A tyrosine on a loop of bacterial 6-carboxy-5,6,7,8-tetrahydropterin synthase was the most distinctive residue of the site studied here, where several side chains of a nanobody binder gathered around its ring. All structures and binding changes described were predictions of a computational model, not observations. Residues were numbered sequentially along each chain, without an antibody numbering scheme.

Target sequence: MYEVIITQPFVAAHRLKLYDGEWEPLHGHNWKVEVRLAGKDLDRIEVLIDFLEVKKELQAFLKEIDYTYLNENLKLEGRNPSAEVVAHWLFQNMKGKIQHPVARVTKVTVWETDDCAASYAEA

Starting nanobody: QVQLQESGGGLVQAGGSLRLSCAASGRTSSTLAMGWFRQAPGKEREFVTAIKLSDGSANYADSVKGRFTISRDNAKNTAYLQMNSLKPEDTAVYYCAGFVQNPYDKSDIDLYWGQGTQVTVSS

In silico complex, binder last:
Amino acid sequence: MYEVIITQPFVAAHRLKLYDGEWEPLHGHNWKVEVRLAGKDLDRIEVLIDFLEVKKELQAFLKEIDYTYLNENLKLEGRNPSAEVVAHWLFQNMKGKIQHPVARVTKVTVWETDDCAASYAEA
Amino acid sequence: QVQLQESGGGLVQAGGSLRLSCAASGRTSSTLAMGWFRQAPGKEREFVTAIKLSDGSANYADSVKGRFTISRDNAKNTAYLQMNSLKPEDTAVYYCAGFVQNPYDKSDIDLYWGQGTQVTVSS
Repeated sequence: MYEVIITQPFVAAHRLKLYDGEWEPLHGHNWKVEVRLAGKDLDRIEVLIDFLEVKKELQAFLKEIDYTYLNENLKLEGRNPSAEVVAHWLFQNMKGKIQHPVARVTKVTVWETDDCAASYAEA
Repeated sequence: QVQLQESGGGLVQAGGSLRLSCAASGRTSSTLAMGWFRQAPGKEREFVTAIKLSDGSANYADSVKGRFTISRDNAKNTAYLQMNSLKPEDTAVYYCAGFVQNPYDKSDIDLYWGQGTQVTVSS
């Protein structure tokens, strides 16, 4: 199984509804998104999928949410935008945007800070 | 550290226009983007728009796309929100927001707020 990994940053505000039912203060992060794609076969030039095409799709999507407020994204549907929820949401969007005969999106990892990340994966 | 002063609110009839301004002062060099959130009575504060100061790229909430335009004048440290085709549901207090890079933790983006300006759209 071959894998390709692309990372891109974006900025967005979010806040979580805490265990006591109160919202934490609204704040933002420099988020980093890692998209992992996998497949069993290489093409005639020994490439799984073109890095530039994946990067282009990821950049175009992230541009739509850059410097926005994640809590109001309709695809989150009122869920707390934790790193786990954001990873799942990004996974679903990238899965829908990347159409390739061999490679598919298998994992999205979201770093909220340099050392804290959450992922969503599907085989 | 950064201080935001809003102006331009008021009463307008449906279909009308208003222009909001937000002037930044104090430590403005770490401000990456400026924008507006709004809050109607009994509702949570919601994102309206933001503009990245470095390149002028902007994002808009779906509810205002095509009607509102954000711009900036970096020489004056000022952002402007042109609101056209106003509807009664645009009635809210509009808060200028600054997305400010935290100088001690580059993963963090601090949100700074203006005092708010009332926009009322009558039918």

## Round 1: p.Asn59Gly

Following p.Asn59Gly, the complex was predicted to be far less stable. In the binder's CDR2, Asn59 had hydrogen-bonded to the target backbone at Lys63 and Asp66 and rested against Glu64 and Thr68. Glycine had no side chain for this work, and the variant could not be placed reliably.

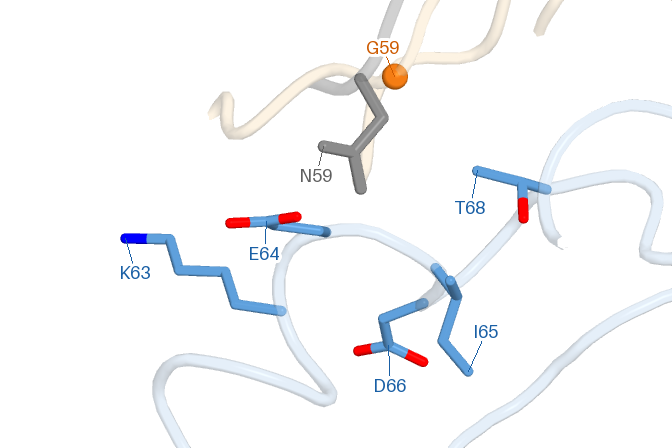
The p.Asn59Gly replacement near target Lys63, Asp66 and Thr68, with the old side chain in gray, the new residue in orange and the target's residues in blue. Only one of the repeated predictions is pictured each time, with dashes for its possible hydrogen bonds; the discussion ignores those that don't recur across predictions.

## Round 2: p.Lys52Phe

For p.Lys52Phe, the predicted outcome was a large loss of affinity. Lys52, also in CDR2, had formed a salt bridge with target Asp66 while lying against Tyr67, the loop tyrosine. No dependable binding geometry emerged with phenylalanine, perhaps because its uncharged ring could not pair with the carboxylate.

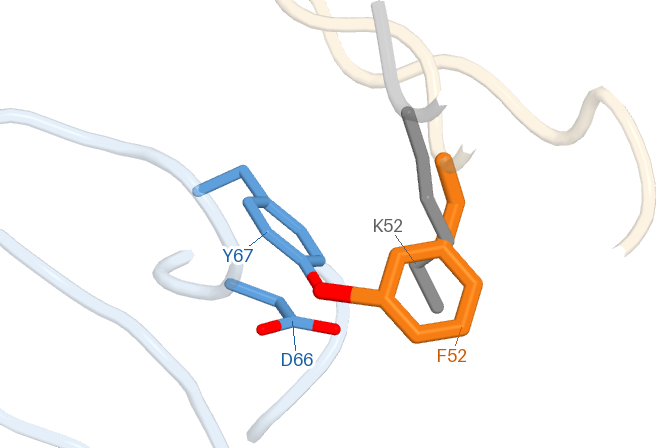
The p.Lys52Phe replacement beside target Asp66 and Tyr67.

## Round 3: p.Ser107Gly

With p.Ser107Gly adopted, the target was expected to be held more tightly. Ser107 in CDR3 had touched target Thr113 and hydrogen-bonded to the backbone of Asp114. Glycine gave up both contacts but kept a backbone-to-backbone bond with target Asn30, possibly letting the loop settle more easily. The replacement was carried forward.

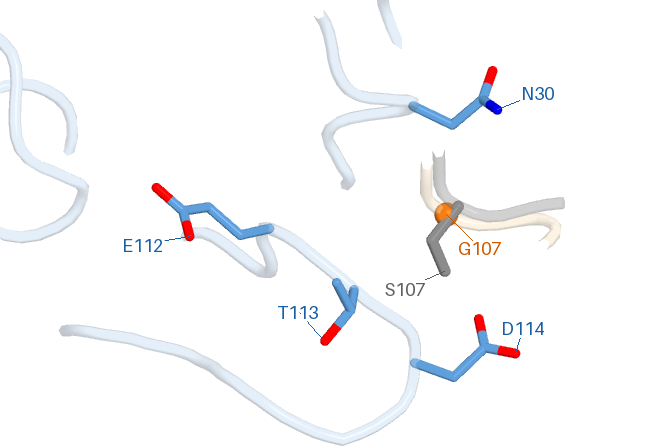
The p.Ser107Gly replacement near target Asn30, Thr113 and Asp114.

## Round 4: p.Leu32Gln

In silico, the p.Leu32Gln variant's affinity was on par with the best design so far. Glutamine preserved this CDR1 position's contact with target Tyr67 and added a hydrogen bond to it. The bond may only have repaid the cost of taking the amide out of water. Leucine stayed.

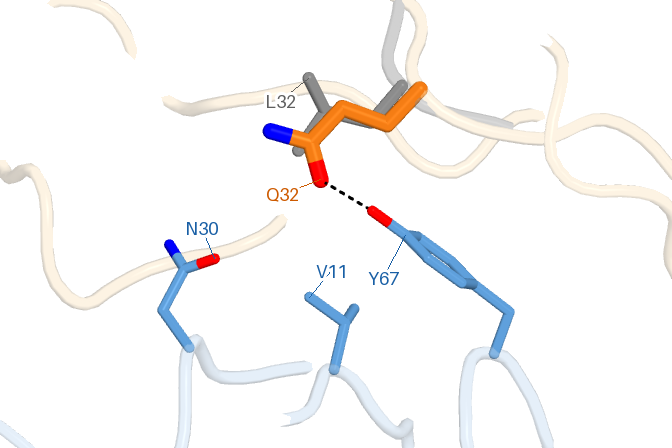
The p.Leu32Gln replacement beside target Tyr67 and Asn30.

## Round 5: p.Asn59Pro

Under p.Asn59Pro, modelled binding was far worse. Proline still met target Thr68 but, lacking a hydrogen-bond donor, lost the bonds to the Lys63 and Asp66 backbone, along with the Glu64 contact.

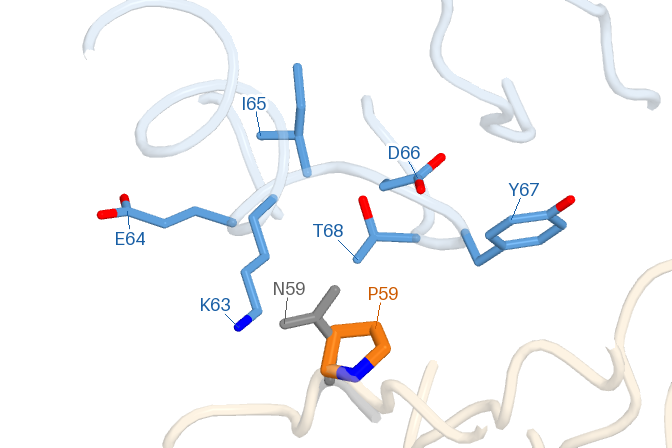
The p.Asn59Pro replacement near target Lys63, Asp66 and Thr68.

## Round 6: p.Gly107Leu

Introduced into the binder, p.Gly107Leu severely compromised predicted affinity. Leucine kept the backbone bond to target Asn30 and pressed against Asn30, Thr113 and Asp114. However, hydrogen bonds from binder Gln101 to Asn30 and binder Asp108 to target His29 disappeared, as did Asn59's contact with Glu64. The added bulk probably displaced its neighbours.

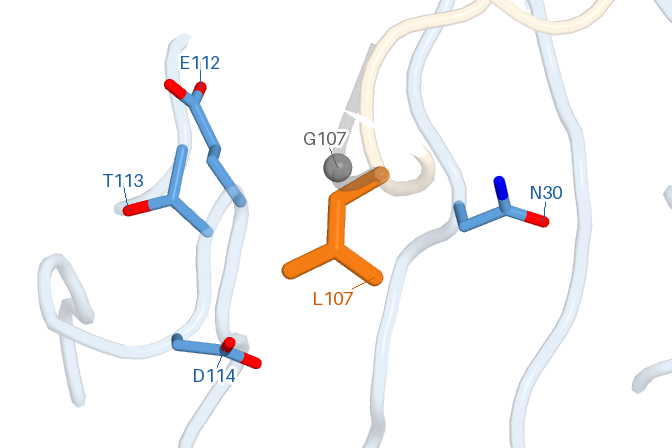
The p.Gly107Leu replacement near target Asn30, Thr113 and Asp114.

## Round 7: p.Asn59Asp

Following p.Asn59Asp, the modelled complex was much less stable, and its arrangement was uncertain. Aspartate matched asparagine in shape, but could not donate hydrogen bonds to the target's backbone carbonyls. Its negative charge may also have been unwelcome near target Glu64 and Asp66.

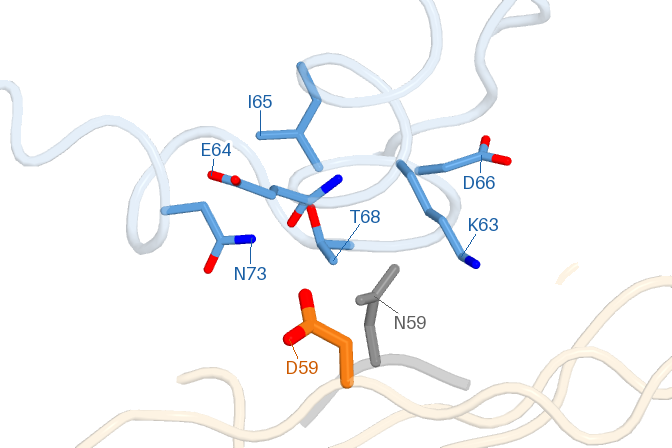
The p.Asn59Asp replacement near target Lys63, Glu64 and Asp66.

## Round 8: p.Ile109Val

For p.Ile109Val, the prediction was essentially no change in affinity. The shorter CDR3 side chain lost contact with target Asn30 but still met Val11, Gly28 and His29, and the backbone bond to Gly28 survived. The extra carbon seemed dispensable, although isoleucine was retained.

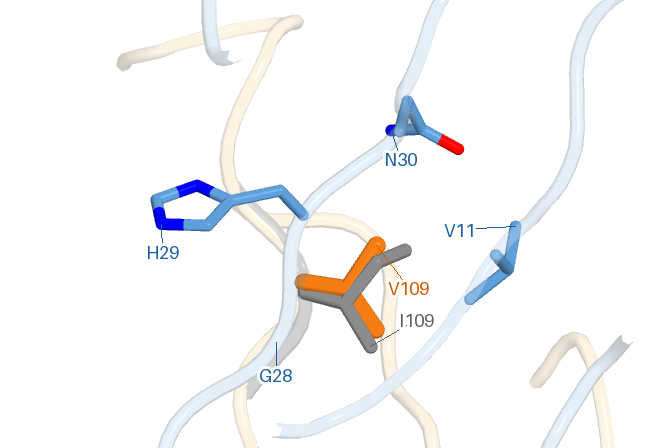
The p.Ile109Val replacement among target Val11, Gly28, His29 and Asn30.

## Round 9: p.Asn59Tyr

With p.Asn59Tyr in place, the target was expected to be held far more weakly. The ring lay against target Lys63, Asp66 and Tyr67 without reproducing asparagine's hydrogen bonds. Binder Phe47 also lost its backbone bond to target Glu72, which binder Glu46 now touched, suggesting that the bulkier residue had shifted the interface.

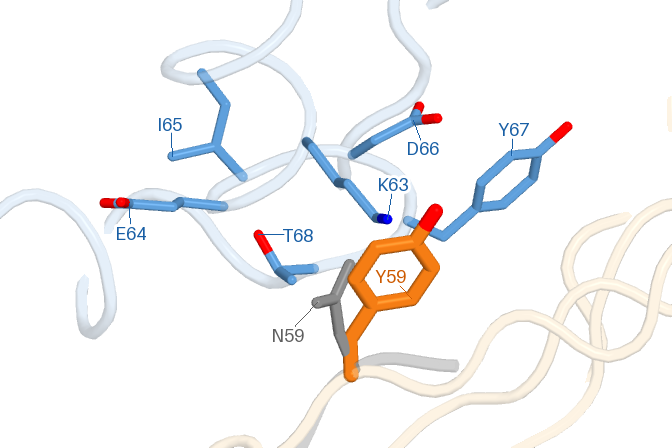
The p.Asn59Tyr replacement near target Lys63, Asp66 and Tyr67.

## Round 10: p.Phe99Val

In silico, affinity with p.Phe99Val declined sharply relative to the best design so far. Both residues at this CDR3 position touched target Tyr67, but valine presumably covered it less well than an aromatic ring. Binder Asn59 lost its Glu64 contact, and a new salt bridge between binder Asp62 and target Lys75 did not compensate.

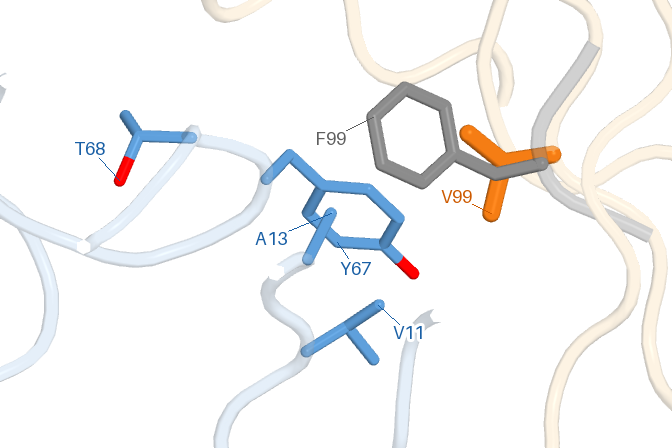
The p.Phe99Val replacement near target Val11, Ala13 and Tyr67.

## Round 11: p.Asn59Gln

Under p.Asn59Gln, predicted binding was much worse. Glutamine kept the hydrogen bonds to the target's Lys63 and Asp66 backbone and the contacts with Glu64 and Thr68, while binder Leu111 parted from target His27. These contacts did not explain so large a loss, though the longer side chain may have fitted only under strain.

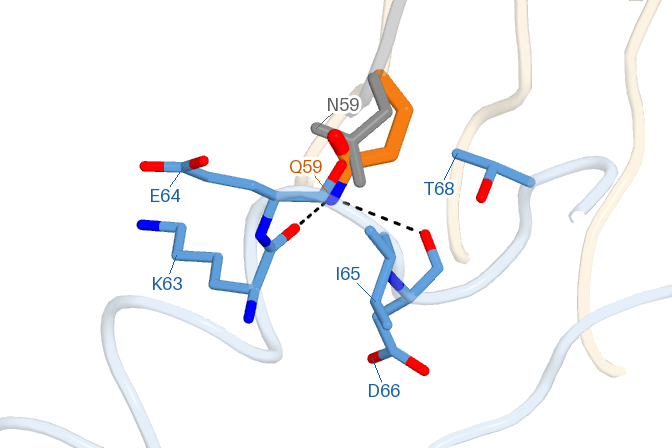
The p.Asn59Gln replacement near target Lys63, Glu64, Asp66 and Thr68.

## Round 12: p.Asp108Tyr

Introduced into CDR3, p.Asp108Tyr improved the computed affinity. Aspartate had hydrogen-bonded to target His29, whereas tyrosine spread across His27, His29 and Thr113, and the backbone of binder Gly107 now bonded to His29. A broad ring apparently suited this histidine-rich surface better than a small charged group. The replacement was carried forward.

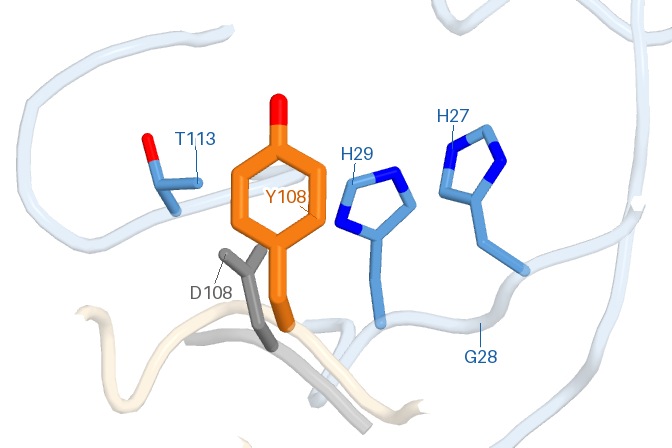
The p.Asp108Tyr replacement beside target His27, His29 and Thr113.

## Round 13: p.Ala33Gly

Following p.Ala33Gly, the complex was predicted to be more stable. Alanine in CDR1 had rested against target Tyr67, which glycine only grazed. Removing the methyl group may have allowed a closer fit, since the backbone of binder Leu32 now bonded to Tyr67 and binder Phe37 reached target Leu26. Binder Glu46 also no longer lay near the like-charged target Glu72, although binder Gln101 lost its bond to Asn30. This replacement was kept too.

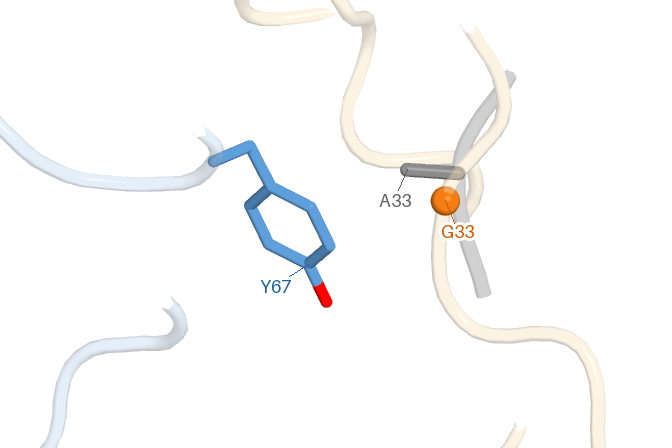
The p.Ala33Gly replacement beside target Tyr67.

## Round 14: p.Leu32Tyr

For p.Leu32Tyr, the predicted outcome was no appreciable change in affinity. Tyrosine still lay against target Tyr67, but the backbone bond to it was lost, and binder Trp113 left target Leu26. Binder Gln101 regained its bond to Asn30, perhaps balancing these losses. Leucine was retained.

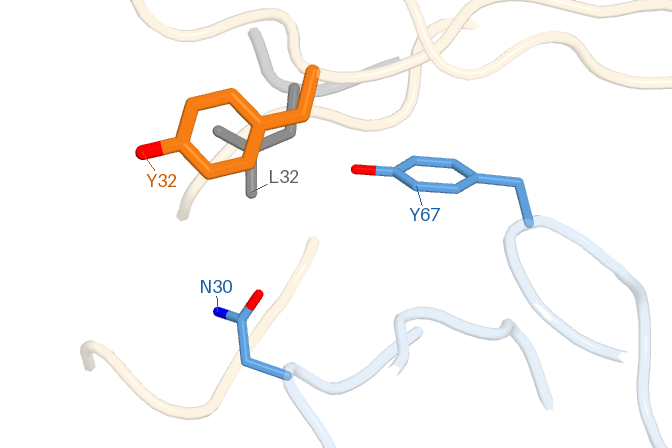
The p.Leu32Tyr replacement near target Asn30 and Tyr67.

## Round 15: p.Phe99Met

With p.Phe99Met, the target was expected to be held more weakly. Methionine maintained contact with target Tyr67, and binder Leu111 gained contacts with Ala13 and His27, but Leu32 lost its backbone bond to Tyr67. Like valine, the flexible chain seemed an incomplete substitute for a flat ring.

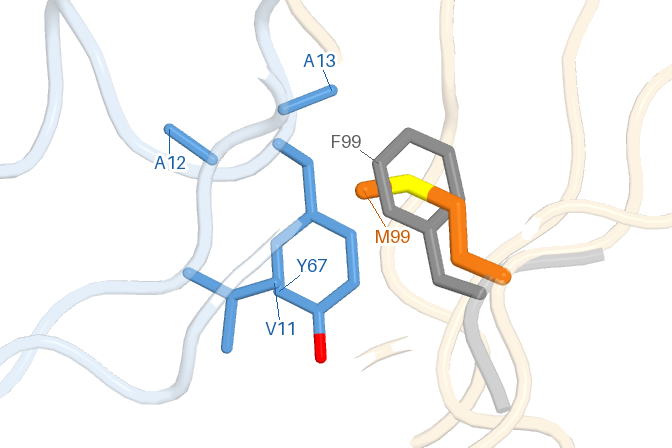
The p.Phe99Met replacement near target Val11, Ala13 and Tyr67.

## Round 16: p.Asn59Val

In silico, the p.Asn59Val variant's affinity fell far below that of the best design so far. Valine touched target Thr68, but its nonpolar side chain could not bond to the Lys63 and Asp66 backbone, and Leu32's bond to Tyr67 also vanished. Gains elsewhere, including a salt bridge from binder Asp62 to target Lys75, were insufficient.

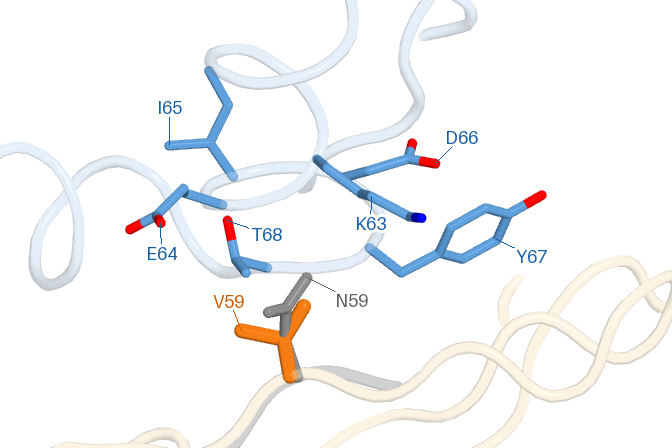
The p.Asn59Val replacement near target Lys63, Asp66 and Thr68.

## The resulting design and its site

The best design overall combined p.Ser107Gly, p.Asp108Tyr and p.Ala33Gly. Its interface was modelled with confidence, and it was predicted to bind far better than the starting nanobody.

Final nanobody: QVQLQESGGGLVQAGGSLRLSCAASGRTSSTLGMGWFRQAPGKEREFVTAIKLSDGSANYADSVKGRFTISRDNAKNTAYLQMNSLKPEDTAVYYCAGFVQNPYDKGYIDLYWGQGTQVTVSS

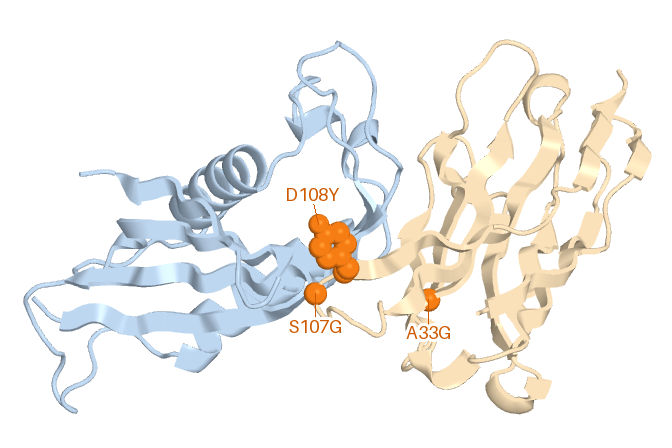
The whole final complex, with the target in pale blue, the binder in pale orange and the side chains that differ from the start as orange spheres.

Around target Tyr67, the predictions favored a binder with an aromatic ring at position 99, a lysine at 52 to pair with Asp66, and glycine at 33, while position 32 accepted leucine, glutamine or tyrosine. Position 59 appeared to need asparagine's combination of a hydrogen-bond donor and a short reach, since even glutamine fared poorly against the Lys63 and Asp66 backbone.

Along the target strand from His27 to Asn30, they favored CDR3 backbone hydrogen bonds, with glycine at binder position 107, tyrosine at 108 and either isoleucine or valine at 109. The framework's contacts, including Phe37 and Phe47 against target Tyr69 and Glu44 paired with target Arg15, persisted but were not tested by replacement. The changes to avoid, on these predictions, were bulk at 107, loss of the ring at 99, phenylalanine in place of Lys52 and every replacement tried for Asn59.